The surface we are going to look at belongs to an SMI1/KNR4 family protein from Burkholderia. One part of it is a turn between strands, rich in proline and glycine and flanked by a histidine and acidic side chains. The other is a patch of loops and short helices, where valine, leucine and proline lie among charged residues. A 79-residue helical minibinder was modelled across both. The structures and every gain or loss in binding described here came from computation, with nothing measured at the bench.

The target sequence was: MEVGKFANCASGISVVDFENVEKDLGYTLPVAFRVQYLASNGGNPVNALFKNEDCGEPLEVVGFYPIKYNTSAYETKDSLLLEHYRVMFGRGVIPANLLPFAHDPGGNFFCIDMSDGEVVFYATDALDPDLSAEENHAAVQIVLASSFESFMNQLSGDANFDSSEWPED

The binder began as: MFREFSREEFREIIEELREEFREFRYEFYRQYGGFPDEEDVVRFLVRVLIREFGMDRDDAEYLVEERVRPAFEWYFAAQ

Modelled complex:
Amino acid sequence: MEVGKFANCASGISVVDFENVEKDLGYTLPVAFRVQYLASNGGNPVNALFKNEDCGEPLEVVGFYPIKYNTSAYETKDSLLLEHYRVMFGRGVIPANLLPFAHDPGGNFFCIDMSDGEVVFYATDALDPDLSAEENHAAVQIVLASSFESFMNQLSGDANFDSSEWPED
Amino acid sequence: MFREFSREEFREIIEELREEFREFRYEFYRQYGGFPDEEDVVRFLVRVLIREFGMDRDDAEYLVEERVRPAFEWYFAAQ
């Protein structure tokens, strides 16, 4: 899939806007990620279900954080990609190398590991106050895909997901 | 009774509350397009303690504020 289709996107961004985020993070982000955000600045992917061989159940991807022009129709947590990263890292929720770019309906994160380009699921609902930050950071990550492009290629639409009867069981 | 939970009993209560909370967050998001605030979460947890564990309201409110809320600190931080 070359570029995913999104709804409820924020206003479009420029290449300079994207490069400023990379400068502030101190990382170069994957080309597929740049291409996607230049086409759709955040929003809700139309093909929203992630599934691979290792997932027991499909994971629902509900919102990509916009890079700029944060506007929300609801009083949800309105965070720009970089601001959200800074808050989560500052609170010790995530390690420095994970960039949350989207979330599920439960508030768990989909992250790019900026050190190697992998996409991981970060189960914030499994964080344990009895563990150290390092123990938590390691315990709640699940690698989903080797790259952002691979992650996006594994998204599927709701309309045909349940068709039938298959069994998906 | 609830004040005298063994460590193991309390751990089981927390695990049940976490499971219920995951469903609550999903349902809340689907209905409202956002996440519950701290007051919504506290009210929900009190209701679960009353409904599923048979506590009266005062005991449930006390347990939530004194014992349960710290176990949910990460959920609040990740919002």

In the starting model, the binder's first helix covered the turn. Its R25 lay against target G106 and hydrogen bonded to that residue's backbone. Its Y26 hydrogen bonded to target D104 and covered P105 and G106, while its Y29 rested on target V62, H103 and P105. Binder R22 and R30 formed salt bridges with target D125 and E60, respectively, and binder F35, in the following loop, lay over target H103, G106 and G107.

The third helix covered the other patch. Binder W74 spread across target G92, V93 and L127 to P129, A77 made a backbone hydrogen bond to target R91, and A78 met target T124. Each candidate was built from the best design so far, the incumbent, and judged against it.

The first candidate, R25F/Y26A, was strongly disfavored by the calculation, and no reliable bound arrangement emerged. Phenylalanine could not replace the arginine's hydrogen bond to the backbone of target G106, and alanine had neither the hydroxyl for target D104 nor the ring to cover P105. Either loss could have been responsible.

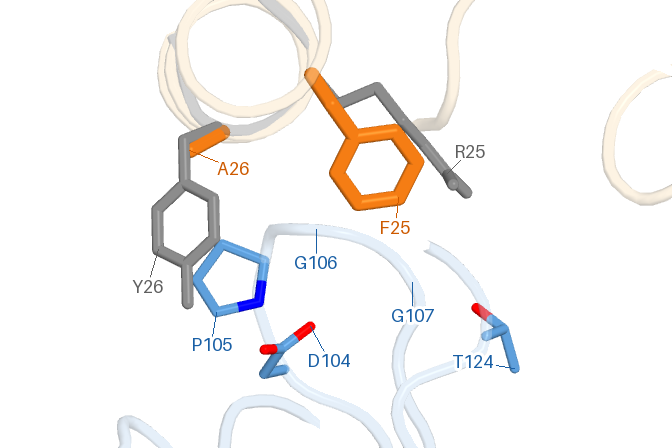
R25F/Y26A laid onto the earlier pose near target D104, P105 and G106, with old side chains in gray, new ones in orange and target residues in blue. Here and below, any dashes link polar atoms that lie close in one sampled model; the discussion ignores those that don't recur across predictions.

R22Q/R25Y/F35L was also heavily disfavored, again without a trustworthy pose. It took away the charge that paired with target D125, the arginine at target G106 and the ring over target H103, so the blame could not be assigned.

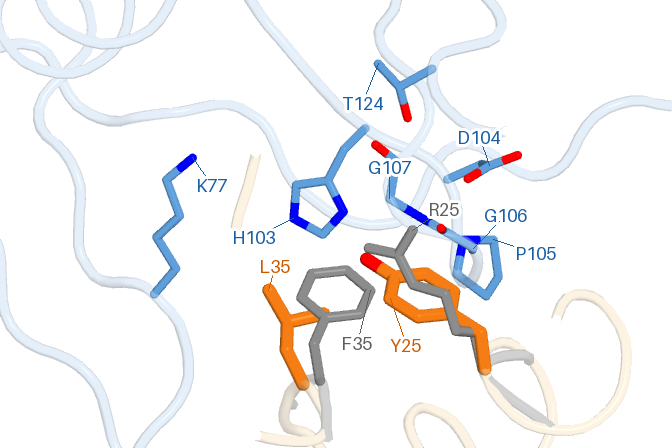
F35L and R25Y laid onto the earlier pose beside target H103 through G107.

Then came R25Y alone, and the calculation disfavored it by a wide margin. This substitution was enough to leave the binder without a convincing placement. Glycine leaves its backbone exposed, and a long, flexible arginine can lie along it while donating a hydrogen bond. A rigid tyrosine presumably could not do the same at target G106.

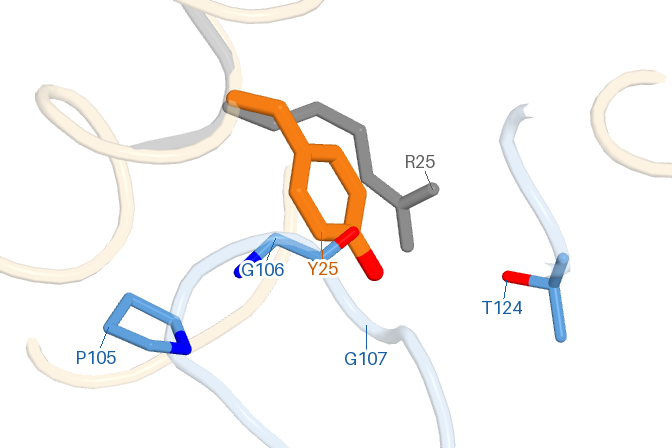
R25Y laid onto the earlier pose near target P105, G106 and G107.

Q79K, at the binder's C-terminus, left the prediction essentially unchanged. The glutamine had made a backbone hydrogen bond to target K77, whereas the lysine only grazed target M88 and R91, and binder F35 lost touch with target H103. These contacts apparently counted for little on balance, and the starting design stayed.

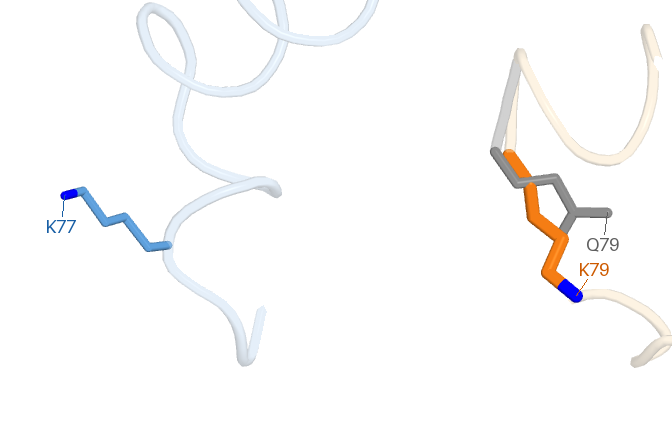
Q79K shown with target K77.

E23L/Q79L was favored by the calculation and became the incumbent. Binder position 23, in the first helix, had no lasting contact with the target before or after. L79 gave up the bond to target K77 and merely brushed M88 and R91, much as the lysine had. The contacts did not explain the gain, and neither leucine could be credited separately.

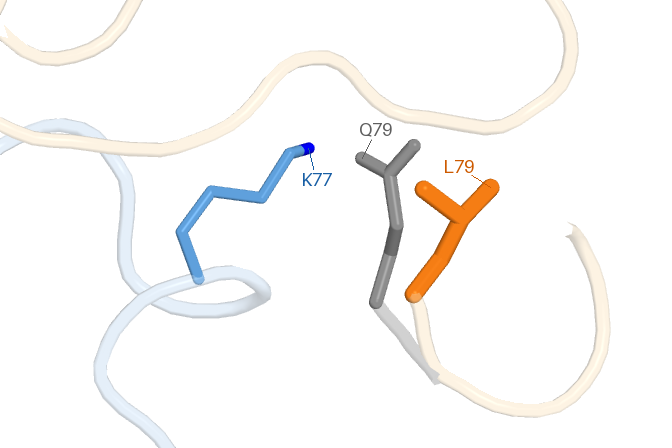
Q79L shown with target K77.

The calculation favored F35H too, and it was carried forward. In the incumbent, the phenylalanine had covered target H103, P105, G106 and G107. The histidine still rested on P105 but now hydrogen bonded to H103, while binder Y26 gained contact with target G106. As this substitution came alone, the gain was its own. The likely reason is that a small polar ring could both cover the proline and pair with the target's histidine.

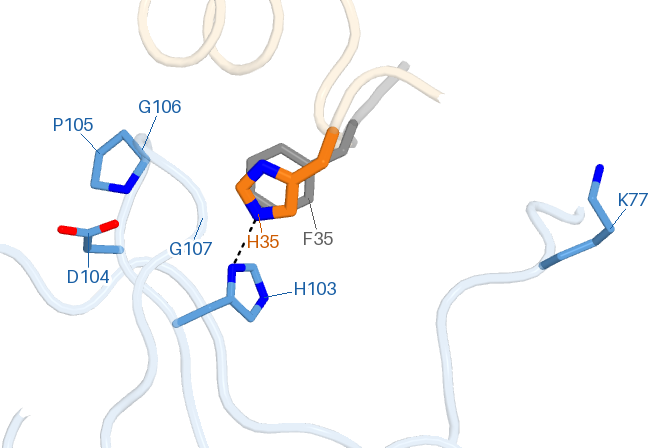
F35H beside target H103, P105, G106 and G107.

L79D was sharply disfavored. In the incumbent, the leucine's backbone had hydrogen bonded to target R91, but with aspartate no dependable complex was found. Since glutamine, lysine and leucine had all been tolerated, a short acidic side chain may have been costly beside the greasy target M88. That is only a guess, as the positive R91 and K77 nearby might have been expected to welcome it.

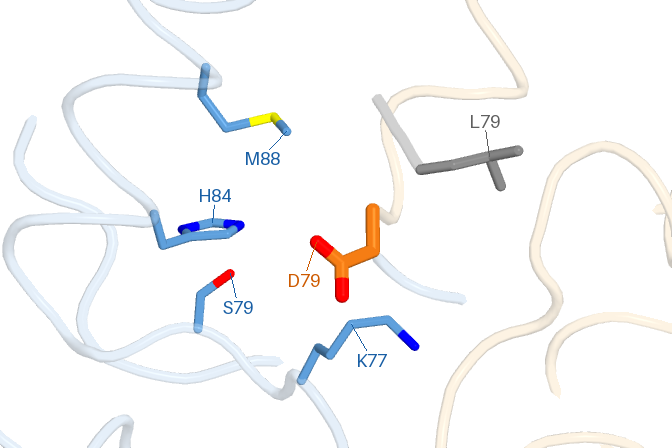
L79D laid onto the earlier pose near target K77, S79, H84 and M88.

With R30T/A71Y/A78W the calculation was strongly against the change and could not settle on a pose. Binder R30 had been touching target W166, A71 had skimmed target P129, and A78 had fitted against target V93 and T124. Large rings in place of the third helix's alanines could have crowded the interface, although shortening R30 may also have hurt.

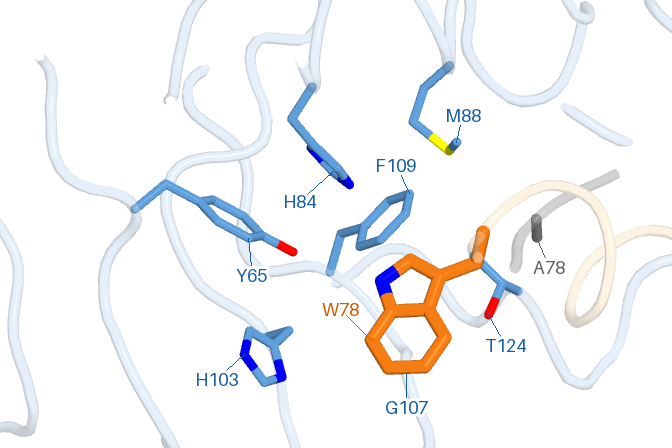
A78W among target residues including M88, F109 and T124.

A77P was disfavored, though less severely. The backbone hydrogen bond to target R91 survived, but the side chain moved from R91 onto target V93. Binder W74 lost its hold on target G92 and V93, and binder Y26 left target G106. Elsewhere, binder E73 met target R91, R11 formed a salt bridge with target D130, and E15 came close to the like charge of target D128. Proline probably distorted the end of the helix and shifted the binder, at a cost the new contacts did not repay.

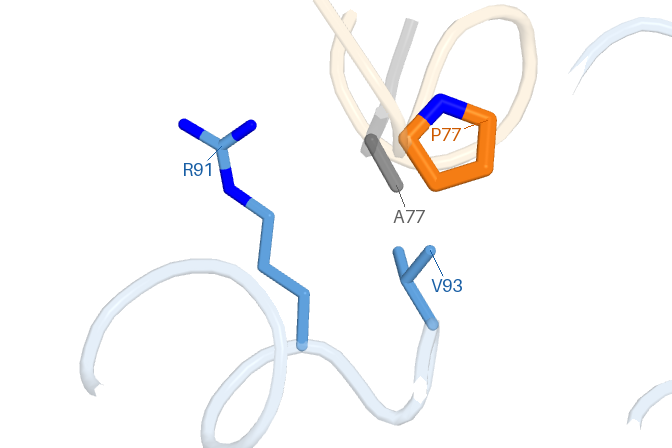
A77P next to target R91 and V93.

For R25H/P70M/W74F the verdict was strongly unfavorable, with no credible docking. Histidine was shorter than the arginine that had reached target G106 and G107, and phenylalanine offered less surface than the tryptophan spanning target G92, V93, L127 and A133. Binder P70 had only glanced off target P129. Both halves of the interface changed together, so the cause stayed open.

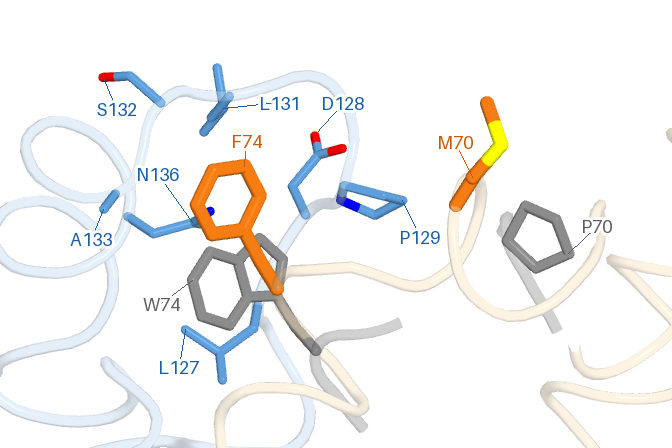
W74F and P70M near target L127, P129 and A133.

R25N/Y29F was likewise heavily disfavored, and its placement was uncertain. Asparagine can donate hydrogen bonds, but it lacks the reach and charge of the arginine at target G106. Phenylalanine retained the ring that had lain on target V62, H103 and P105. I would suspect position 25 first, though the lost hydroxyl was never tested alone.

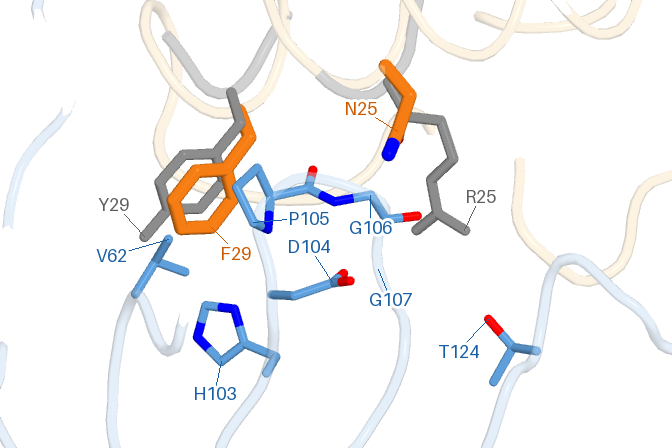
Y29F and R25N laid onto the earlier pose near target V62, H103, P105 and G106.

The calculation strongly disfavored R25Q/Y26M/F76W, which also yielded no reliable complex. Glutamine put a longer amide at position 25, still without arginine's charge, and methionine removed the flat ring from target P105 and G106. Binder F76, in the third helix, had been at the fringe near target R91. The outcome was consistent with a demanding turn, without isolating any substitution.

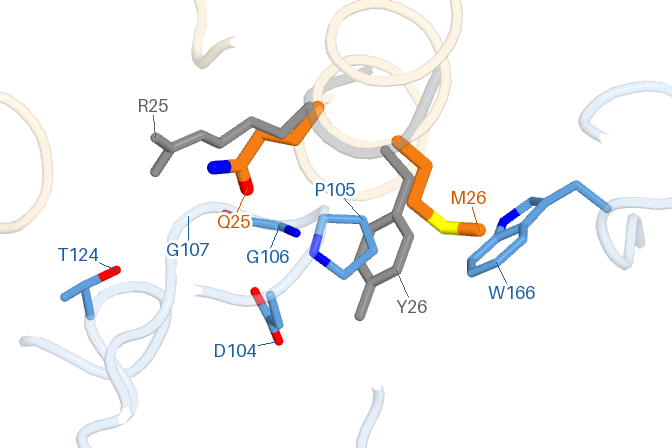
Y26M and R25Q laid onto the earlier pose near target D104, P105 and G106.

E27W/G34R/R47E came out favored and took over as the incumbent. These positions lay in the binder's first helix, the following loop and the second helix, and none held a persistent contact with the target in either form. An effect on the binder's own fold or charge distribution was possible, but the contacts offered no explanation.

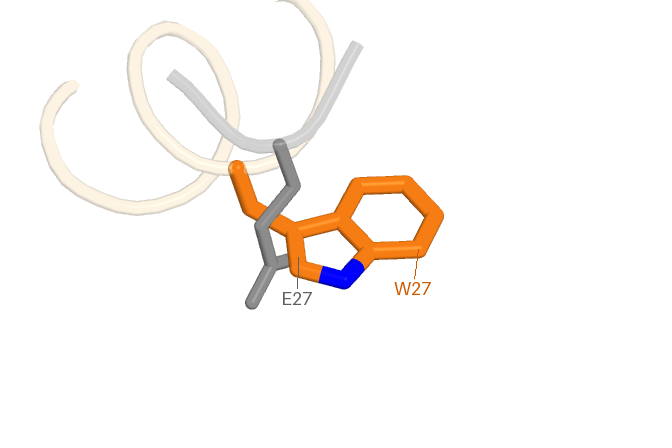
E27W, with no target residue close enough to be drawn.

F44H/A77D was disfavored by the calculation. Binder D77 kept the alanine's backbone hydrogen bond and contact with target R91 but formed no salt bridge, and binder R25 added contact and a hydrogen bond with target G107. Position 44, in the second helix, stayed clear of the target. The contacts gave no reason for the decline, so perhaps the fold suffered, from the loss of a hydrophobic ring or from aspartate's poor helix propensity.

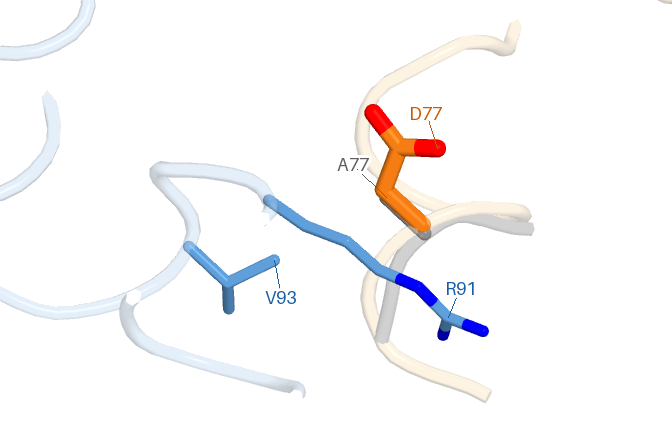
A77D next to target R91 and V93.

R34G/H35F/W74L was disfavored by a large margin. Position 34 remained off the interface, while binder F35 again covered target H103 and P105 to G107, without the histidine's hydrogen bond. Binder L74 reached target L127 and P129 but lost G92, V93 and A133. Binder Y26 lost its bond to target D104 and its contact with G106, and Y75 left target D125, although R25 gained target G107. The smaller side chain at 74 plausibly underfilled its patch, but the candidate also undid the favorable F35H.

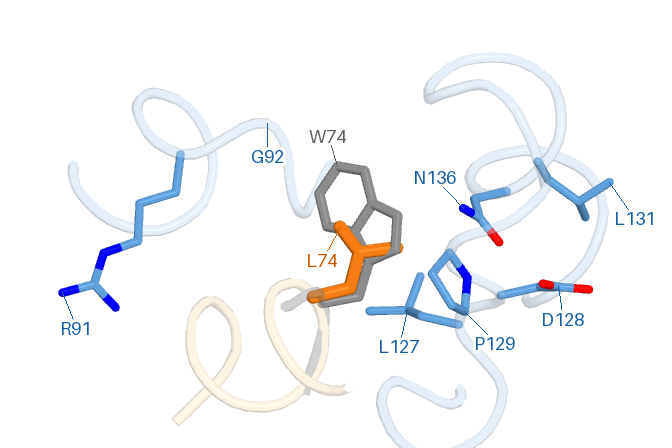
W74L near target G92, L127 and P129.

F10L made no real difference to the calculation and was not kept. Neither side chain, early in the binder's first helix, engaged the target, and binder R25 merely picked up contact with target G107. One hydrophobic residue apparently served as well as the other.

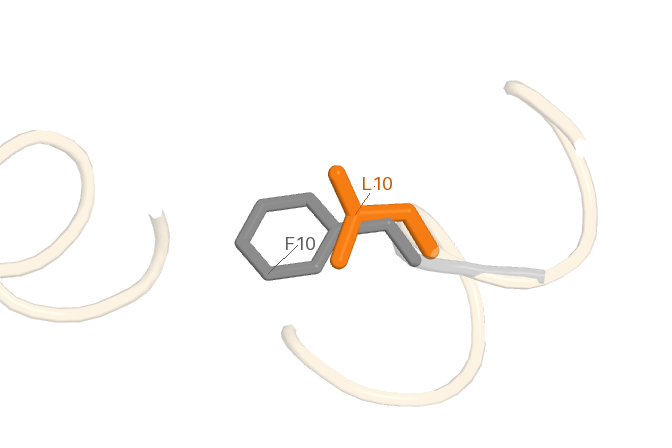
F10L, with no target residue close enough to be drawn.

The calculation came down hard against R25E/Y32E/H35Q, finding no convincing pose. Glutamate at 25 could not donate a hydrogen bond to the backbone of target G106, and it brought negative charge near target D104. Glutamine removed the ring that had met target H103 and P105, while binder Y32 had made no stable contact. Charge repulsion was a plausible contributor, though not a demonstrated one.

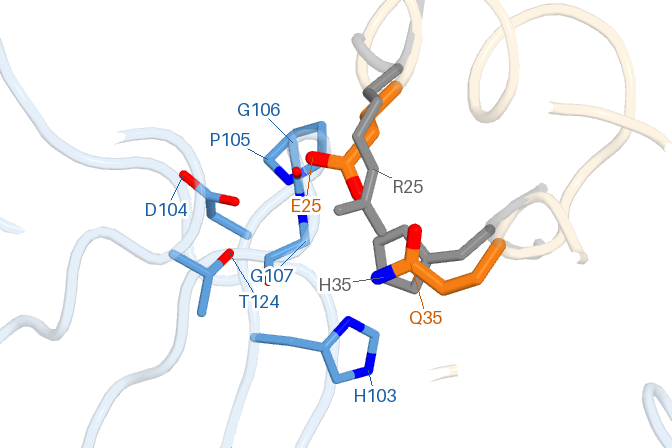
H35Q and R25E laid onto the earlier pose beside target H103 through G107.

R22Q/A77L/A78E was strongly disfavored, and the binder could not be placed with confidence. Binder R22 had rested on target D125, A77 on target R91, and A78 on target V93 and T124. Larger side chains at those close-fitting alanines, one of them charged, may have pushed the third helix away, but the loss of R22 could also have mattered.

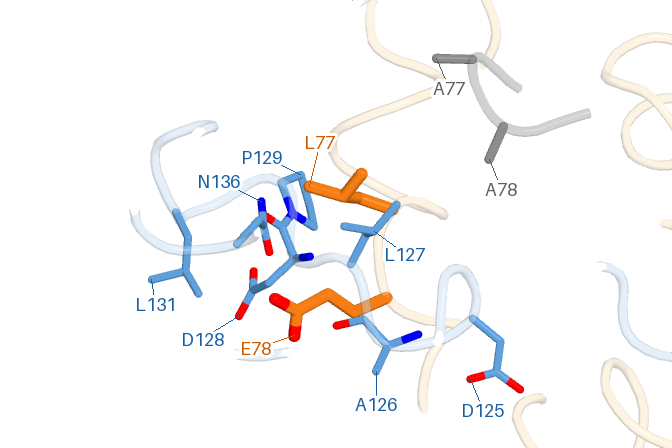
A78E and A77L laid onto the earlier pose near target D125, L127 and D128.

The best design overall was therefore the one carrying E23L/E27W/G34R/F35H/R47E/Q79L. The calculation favored it greatly over the start and modelled its interface with confidence.

Its sequence was: MFREFSREEFREIIEELREEFRLFRYWFYRQYGRHPDEEDVVRFLVEVLIREFGMDRDDAEYLVEERVRPAFEWYFAAL

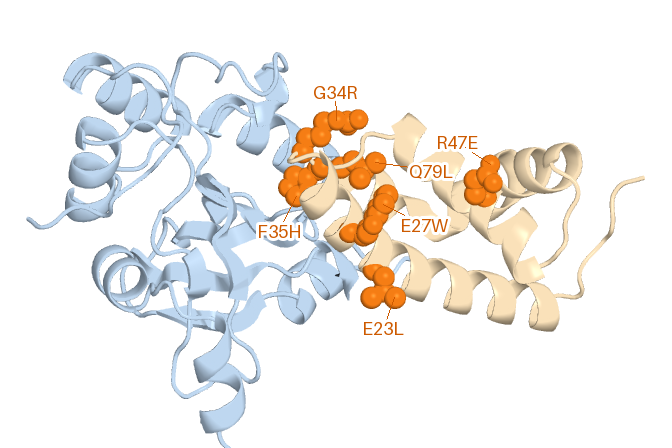
The whole final complex, with the target in pale blue, the binder in pale orange and the side chains that differ from the start as orange spheres.

So what did this target want? At the turn, the predictions favored arginine at binder position 25, bonded to the backbone of target G106. Every candidate that replaced it fell far behind, although only tyrosine was tried alone. They also favored histidine over phenylalanine at binder position 35, pairing with target H103 while covering P105. Around these, the best model kept tyrosines at 26 and 29 over target D104, P105 and V62, and arginines at 22 and 30 by target D125 and E60.

On the other patch, the predictions favored a broad tryptophan at binder position 74, spanning target G92, V93, L127, P129 and A133, with Y75 against target D125 and L127. Small alanines at binder positions 77 and 78 sat against target R91, V93 and T124. Apart from A77P, the support for these choices came from contacts and combined substitutions, so it was less direct.

The clearest things to avoid, by the calculation, were tyrosine at binder position 25, proline at 77 and aspartate at 79. More tentatively, it argued against shrinking W74 or adding bulk or negative charge at 77 and 78.